# An antibody Fv against a BrnT family toxin

The surface that this Fv covered on a bacterial BrnT family toxin ran from the N-terminus across largely hydrophobic strands to a helix and neighbouring loops. Every structure and every effect on binding described here was computed rather than measured.

Target sequence: MKLDGFEWDDGNWPKCAKHSVSKAEIEFVLMHTPMVMPDRSPVTQEARFNAVGVTEQGRHLFVVFTLRPRGEGMRLRPISARYMHEKEIKRYEQ

Starting Fv: VH: QVQLVQSGAEVKKPGASVKVSCKAFGYNRYVPIAHWVRQAPGQGLEWVGWIDFRIGLANYAQKFQGRVTMTRDTSISTAYMELSRLRSDDTAVYYCARSRPGTQTFVIWGQGTMVTVSS VL: DIQMTQSPSSVSASVGDRVTIACRASESINKRLNWYQQRPGKAPQLLIYAASNLQSGVPSRFSGSGSGTDFTLTINSLQPEDFATYYCQQSLKTPTTFGGGTKLEIK

Predicted complex (target, then binder):
Amino acid sequence: MKLDGFEWDDGNWPKCAKHSVSKAEIEFVLMHTPMVMPDRSPVTQEARFNAVGVTEQGRHLFVVFTLRPRGEGMRLRPISARYMHEKEIKRYEQ
Amino acid sequence: QVQLVQSGAEVKKPGASVKVSCKAFGYNRYVPIAHWVRQAPGQGLEWVGWIDFRIGLANYAQKFQGRVTMTRDTSISTAYMELSRLRSDDTAVYYCARSRPGTQTFVIWGQGTMVTVSS
Amino acid sequence: DIQMTQSPSSVSASVGDRVTIACRASESINKRLNWYQQRPGKAPQLLIYAASNLQSGVPSRFSGSGSGTDFTLTINSLQPEDFATYYCQQSLKTPTTFGGGTKLEIK
Repeated sequence: MKLDGFEWDDGNWPKCAKHSVSKAEIEFVLMHTPMVMPDRSPVTQEARFNAVGVTEQGRHLFVVFTLRPRGEGMRLRPISARYMHEKEIKRYEQ
Repeated sequence: QVQLVQSGAEVKKPGASVKVSCKAFGYNRYVPIAHWVRQAPGQGLEWVGWIDFRIGLANYAQKFQGRVTMTRDTSISTAYMELSRLRSDDTAVYYCARSRPGTQTFVIWGQGTMVTVSS
Repeated sequence: DIQMTQSPSSVSASVGDRVTIACRASESINKRLNWYQQRPGKAPQLLIYAASNLQSGVPSRFSGSGSGTDFTLTINSLQPEDFATYYCQQSLKTPTTFGGGTKLEIK
């Protein structure tokens, strides 16, 4: 399934961002080889995924997102995003 | 520790499609992202795209949008790249590679698959 | 797209020599620069990541430096196995892009 873009609306923006994380930073991380893994989700909720990646300025970002199918492509819907602490970064890189 | 083994050389006519495979052996500690990079004879390296192995999400270089499809089969640890509507300038060695998590740093490479497009 | 320019395109050297290869990015890539070695008929192999970090298993005679737009790969005391083509790569933006290569030949 091909990454086709992002879904943003009043339901997730700006509330998904913490500590001044920008929409552009979230999109950059999700487009540039993020480390992706399934998150735990109750069976009654939409499946969630975690992504770890690096912003253009070199900061590590942790993003929670869901998938929204659109035709033959996939749009990503960010749910939460935050910068990562140093010890957390080491855990994901090692 | 990890080894990537690709499918064999292919000879195709213009207008055909090719599907190259890349099977991983010996390592499963990381969330794998498979990259595809090609190299025309006597030339440099050109990135084609990546596919995330866990959820199957793919992102392609704009140059290949509409002609490339990347898939994977998690049960056999294999990534695939299909290039359609081939033309002579698609003649290249196609490499699969794995990156460091969250980066485009290619730490492990397959042996390459020569794809020749000629009439 | 970020363009990567390598110089020289080729260099002739002898075993034991010190060789320096330059790479310039068309815009700042901070330290997001990698170096690869490609021996004839083989896949590329990572030498240096993040401008200056030596990949595991790579001999210490290889080193990298630079930040921003200008980067250097240095090979001290060349060995016979070092005669290959070297590529730089920016890993900051998609599409990730490579330099045109520097072919290191035996003199």

Numbering is sequential along each chain. Binder residues carry a VH or VL label, and unlabelled residues belong to the target. At the outset, CDR-H2 paired with the backbone of Met1 and Leu3, CDR-H3 met Thr33 and Met35, and CDR-L3 covered Phe28, His32 and Glu56. Each step edited the best design so far, called the reference, and was judged against it.

## CDR-H2 and the N-terminal side

Step 1, VH N59I, made for an essentially unchanged binder in the prediction. VH Asn59 had hydrogen-bonded to the backbone of Met31, whereas isoleucine lay against Leu3 and Met31. The backbone bond from VH Gly102 to Thr33 also went. New packing may have offset the lost polar contacts, and the edit was not kept.

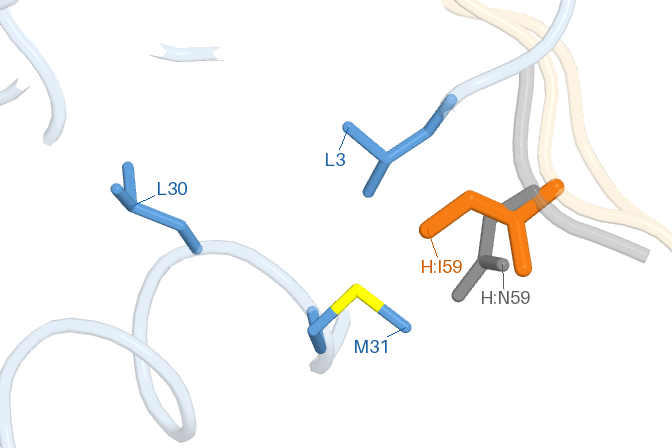
VH N59I beside Leu3, Leu30 and Met31, with the old side chain gray, the new one orange and target residues blue. Dashes in these pictures mark polar contacts in a single prediction; the description keeps to bonds found in a majority of the models.

With VH I55H/S99T, step 2, the predicted interface was worse than that of the reference. VH Ile55 had rested on Val36, Phe49 and Leu67, while VH Ser99 in CDR-H3 only grazed Thr33. The variant could not be placed reliably. A polar histidine plausibly suited that greasy patch poorly, but neither edit was isolated.

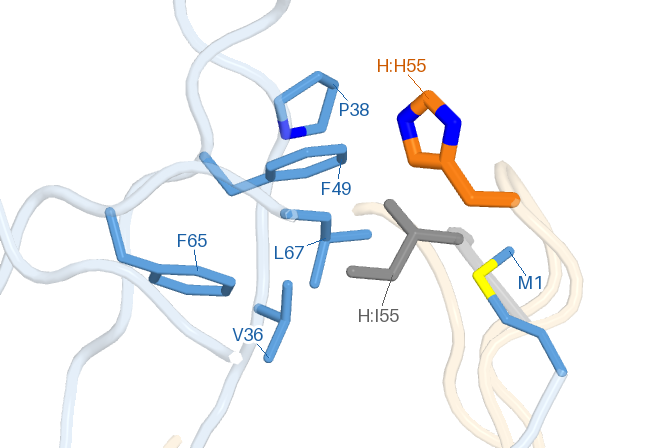
VH I55H with Val36, Phe49, Phe65 and Leu67.

Step 3, VH G56V/L57F, amounted to a large downgrade in predicted binding. VH Gly56 had bonded backbone to backbone with Met1, and VH Leu57 had nestled against Leu3, Met74 and Leu76. No trustworthy arrangement emerged, so crowding of the backbone pairing by larger side chains remained a guess.

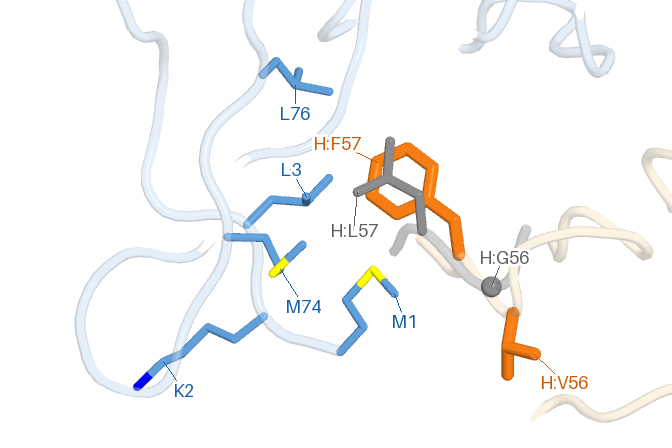
VH G56V/L57F near Met1, Leu3, Met74 and Leu76.

Edited by VH R54S in step 4, the Fv was expected to bind about as strongly. VH Arg54 had brushed Val36, Met37 and Pro38; serine touched Val36 and hydrogen-bonded to its backbone. VH Ile55 gained Phe65, but VH Gly102 lost its bond to Thr33, perhaps cancelling the benefit. The starting design remained the reference.

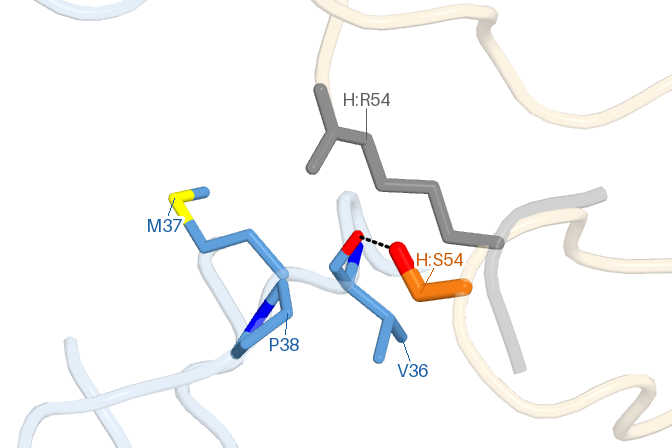
VH R54S alongside Val36, Met37 and Pro38.

## CDR-H3 and the strands beneath it

Step 5, VH S99Q/G102I, seemed to help binding in the model and became the reference. VH Gln99 hydrogen-bonded to both the side chain and backbone of Thr33, which serine had hardly reached. VH Ile102 gave up glycine's backbone bond to Thr33 and covered Val52, Gly53 and Val54. Longer polar reach and added hydrophobic burial could each have contributed.

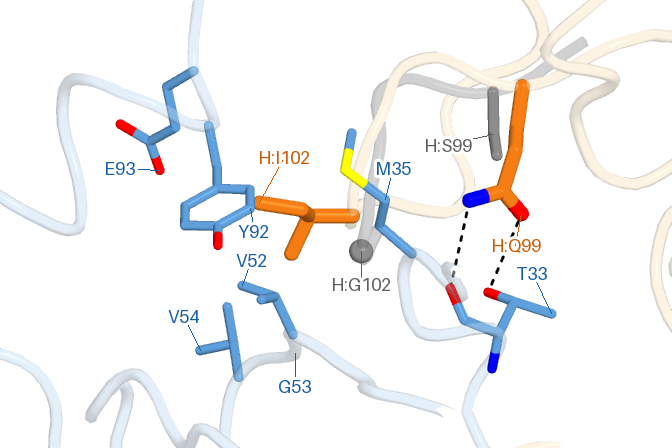
VH S99Q/G102I with Thr33, Val52, Gly53 and Val54.

Once VH I102Y/VL S91G was in the sequence, at step 6, predicted affinity was higher, and both edits were carried forward. VH Tyr102 retained Val52 and Val54 and extended to Met35, His60 and Glu93, although VH Gln99 lost its bond to the Thr33 backbone. VL position 91 made no persistent contact before or after, so the broad aromatic ring was the likelier cause.

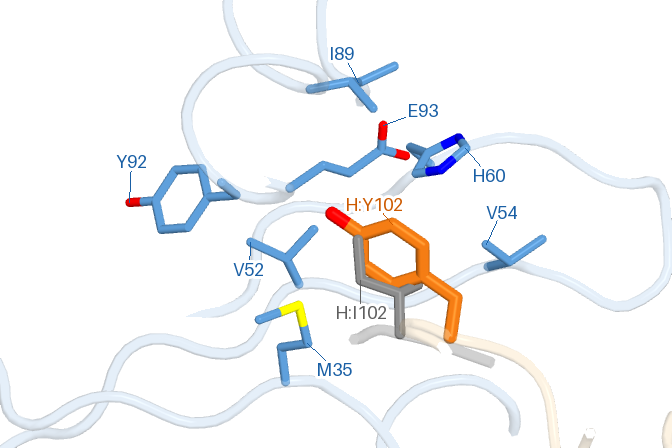
VH I102Y among Met35, Val52, Val54, His60 and Glu93.

## CDR-L3 and the surrounding VH contacts

Step 7, VH Q99A/VL L92F, made for a worse predicted binder. Alanine could not replace the hydrogen bond and packing of VH Gln99 at Thr33, while VL Phe92 met the same Phe28 and Glu56 as leucine had. Losing the glutamine was a natural explanation, though VH Ile55 and VH Leu57 also shed contacts.

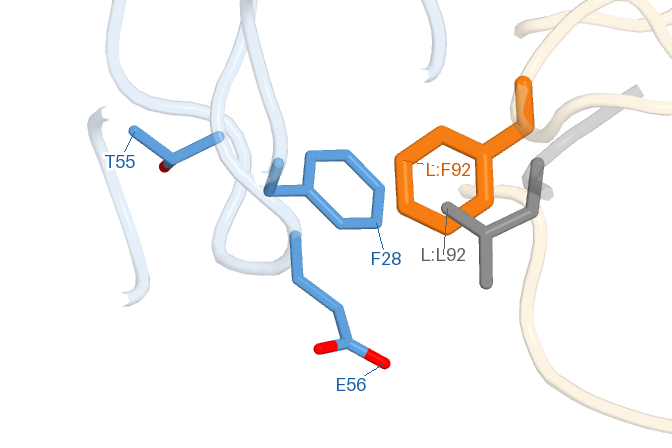
VL L92F next to Phe28, Thr55 and Glu56.

The modelled interface for VH L57Y/Q104N, step 8, fell below that of the reference. VH Leu57 had touched Met1, Leu3, Met74 and Leu76, of which tyrosine kept only Leu3. VH Asn104 replaced glutamine's packing against Thr33 with a hydrogen bond. The loss of hydrophobic contact probably mattered more, consistent with the other aromatic tried at VH position 57.

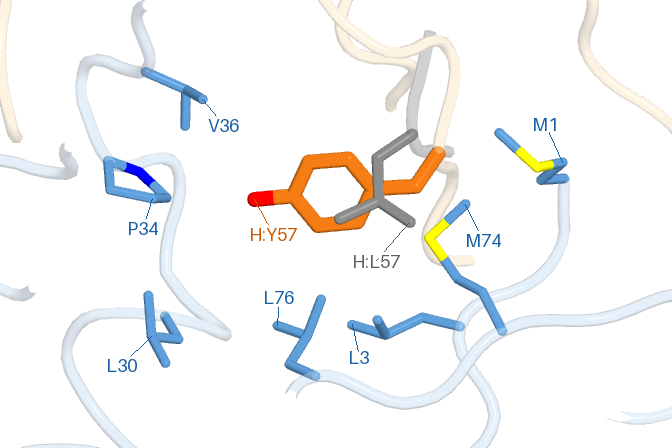
VH L57Y with Met1, Leu3, Met74 and Leu76.

Step 9, VH Y30R/VL L92G, came out as a downgrade to computed binding. In CDR-H1, VH Tyr30 had skimmed Met35, whereas arginine lay against Met35 and Gln94 and bonded to the latter's backbone. VL Gly92 made a backbone hydrogen bond to His32 but surrendered leucine's hold on Phe28 and Glu56. The new polar contacts apparently did not repay the packing lost there and in CDR-H2.

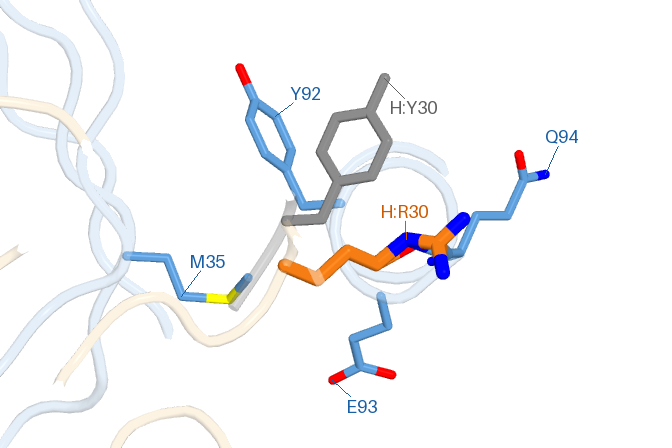
VH Y30R near Met35, Tyr92, Glu93 and Gln94.

Given VH P32Y/Y102G in step 10, the Fv was predicted to bind far less strongly. VH Pro32 had sat on Met35, while its replacement scarcely reached Val36. VH Gly102 kept only glancing contacts where the ring had spanned Met35, Val52, Val54, His60 and Glu93. Emptying that site was probably the main cost, though both edits removed packing.

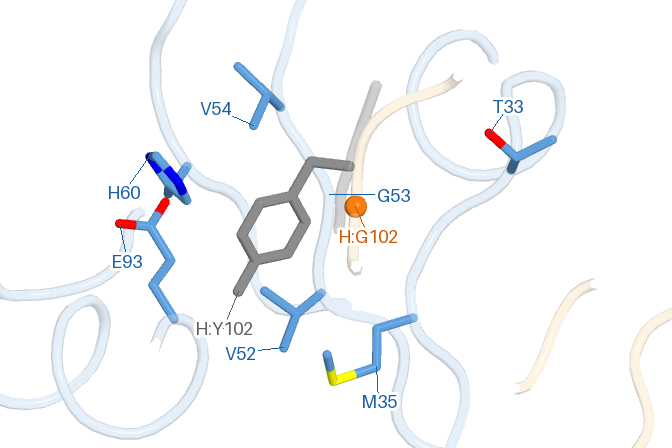
VH Y102G with Met35, Val52, Val54, His60 and Glu93.

## Along the stretch from His32 to Met37

Step 11, VL T94V, appeared to help modelled binding and joined the reference. The backbone hydrogen bond to His32 survived, and valine additionally packed against that histidine. Swapping a hydroxyl for a methyl changes size very little, so the gain presumably came from offering the ring a nonpolar surface.

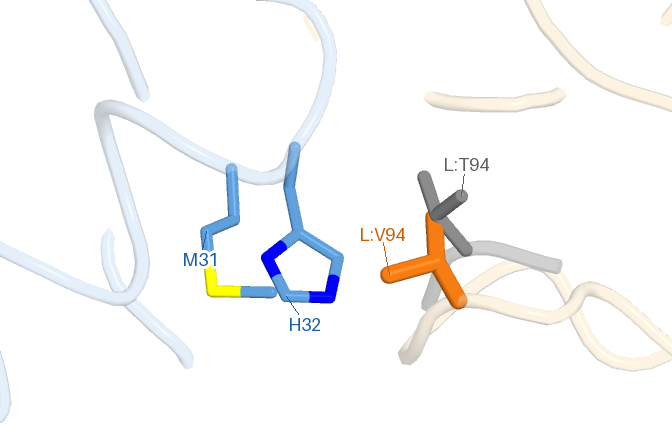
VL T94V beside Met31 and His32.

With VH R54T in place at step 12, computed affinity rose, and the edit was kept. In this reference arginine had simply leaned on Val36; threonine bonded to its backbone and touched both Val36 and Met37. Elsewhere, VH Asp52 gained Val36, VH Pro101 gained Glu93, and VH Tyr102 bonded to the backbone of Ile89. Serine had made the same bond to Val36 without benefit in step 4, so the changed surroundings may have mattered.

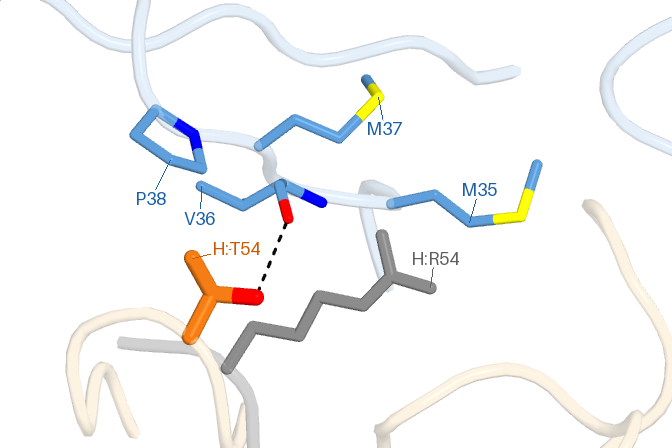
VH R54T alongside Met35, Val36, Met37 and Pro38.

Step 13, VH V31N, left the predicted binder about as good as before and was not adopted. VH Val31 had touched Met35, whereas asparagine found no lasting partner. That CDR-H1 contact therefore seemed to contribute little.

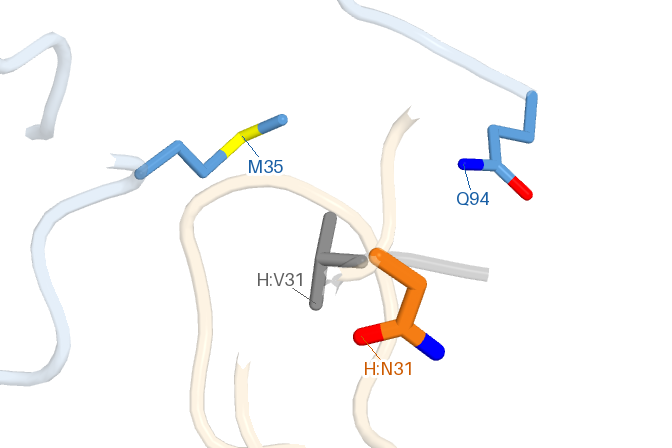
VH V31N near Met35 and Gln94.

For VH T54S/Q104R, step 14, the computed interface was roughly equal to that of the reference, which stayed in place. VH Ser54 preserved the bond to Val36 but let go of Met37. VH Arg104 packed against and hydrogen-bonded to both His32 and Thr33, where glutamine had only touched Thr33. VH Gln99 meanwhile lost its packing there, suggesting an even trade.

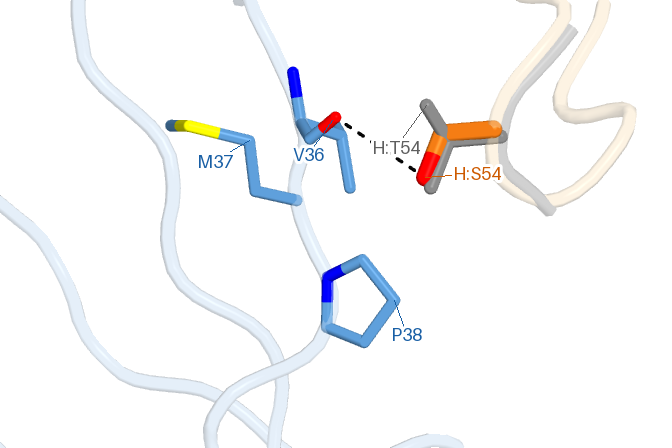
VH T54S with Val36, Met37 and Pro38.

## CDR-H1 and CDR-H3 around Thr33 and Met35

Step 15, VH I33T/Y102I, was a predicted downgrade to binding. VH Ile33 had rested on the target's Thr33, while threonine only brushed Pro34. VH Ile102 held Met35, Val52 and Glu93 but lost Gly53, His60, Ile89 and Tyr92, along with tyrosine's hydrogen bond. Both smaller side chains covered less, and either could have been responsible.

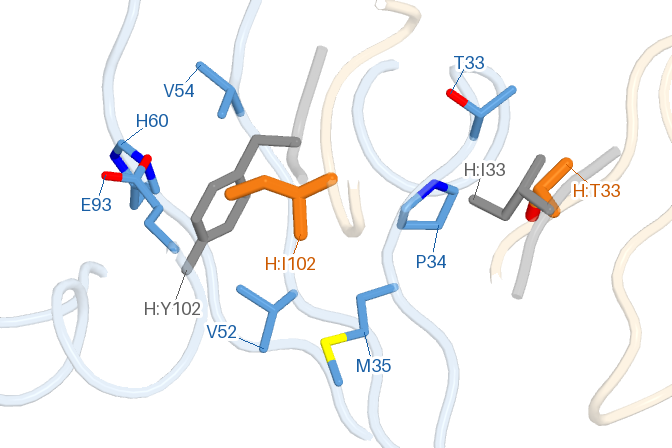
VH I33T/Y102I with the target's Thr33, Pro34, Met35, Val52 and His60.

Once VH V31N/Y102I was introduced in step 16, expected affinity was lower. This time VH Asn31 kept the Met35 contact and bonded to the backbone of Thr33 and Pro34, but VH Ile102 reached only Val52, Gly53 and Val54. Since VH V31N alone had been neutral, the result pointed to the missing tyrosine.

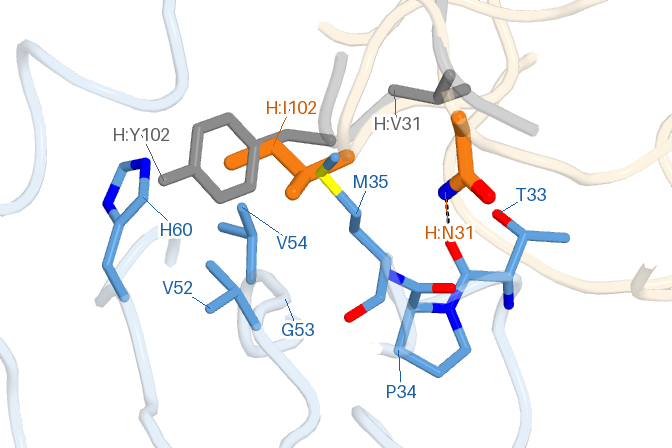
VH V31N/Y102I near Thr33, Pro34, Met35, Val52 and Val54.

Step 17, VH Q104R alone, made for a binder predicted to be much the same, and it was not retained. Arginine again engaged His32 and Thr33, while VH Gln99 again lost its packing against Thr33. The two side chains may have competed for that surface, and polar contacts often gain little over the bonds to water they replace. This also suggested that VH T54S had been near neutral in step 14.

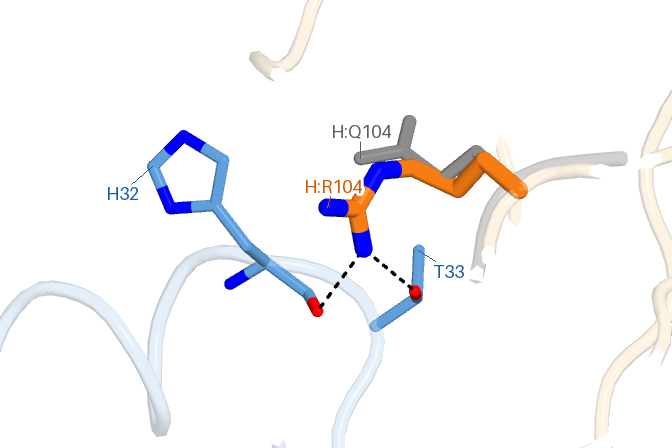
VH Q104R beside His32 and Thr33.

## The hydrophobic patch under CDR-H2

With VH D52W/I55W, step 18, the predicted interface was far worse than that of the reference. VH Trp52 added Pro34 and Leu76 to aspartate's contact with Val36. VH Trp55 kept Val36, Phe49 and Phe65 and exchanged Met1 for Leu67. However, VH Thr54 lost both its bond and its packing at Val36, and VH Trp50 left Pro34. The bulky rings probably pushed the loop out of its close fit.

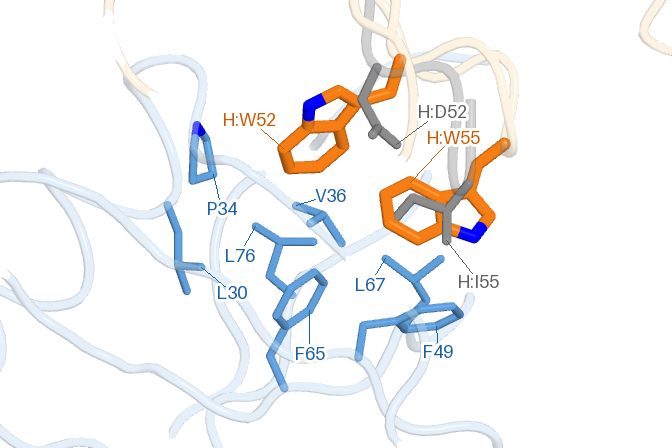
VH D52W/I55W among Pro34, Val36, Phe49, Phe65, Leu67 and Leu76.

## The whole interface

The best design was the reference established at step 12, carrying VH R54T/S99Q/G102Y and VL S91G/T94V. It was predicted to bind far better than the starting Fv, and its interface was modelled with confidence.

Final Fv: VH: QVQLVQSGAEVKKPGASVKVSCKAFGYNRYVPIAHWVRQAPGQGLEWVGWIDFTIGLANYAQKFQGRVTMTRDTSISTAYMELSRLRSDDTAVYYCARQRPYTQTFVIWGQGTMVTVSS VL: DIQMTQSPSSVSASVGDRVTIACRASESINKRLNWYQQRPGKAPQLLIYAASNLQSGVPSRFSGSGSGTDFTLTINSLQPEDFATYYCQQGLKVPTTFGGGTKLEIK

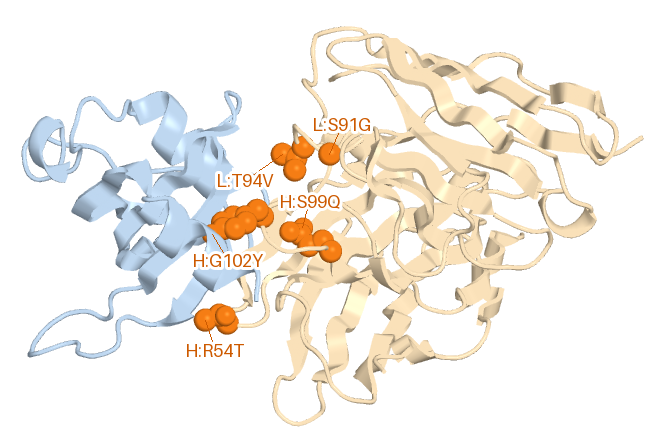
The final complex, with the target pale blue, the binder pale orange and side chains that differ from the start as orange spheres.

The predictions favored tyrosine at VH position 102, long enough to bridge from Met35, Val52 and His60 to the helix bearing Ile89, Tyr92 and Glu93, and able to hydrogen-bond there. They also favored a small hydroxyl-bearing residue at VH position 54, facing the Val36 backbone, and a compact nonpolar one at VL position 94, against His32. Paired edits gave less direct support for glutamine at VH position 99 on Thr33, for aliphatic side chains at VH positions 33, 55 and 57, and for leucine at VL position 92 over Phe28. VH Gly56 and VH Ala58 supplied the backbone pairing with the target's N-terminus.

VH positions 31, 59 and 104 tolerated the single edits tried, but extra contacts there brought no predicted gain. The changes to avoid, by these predictions, were shrinking VH Tyr102, stripping side chains from VH position 99 or VL position 92, and forcing rings or added bulk into VH positions 52 and 55 to 57.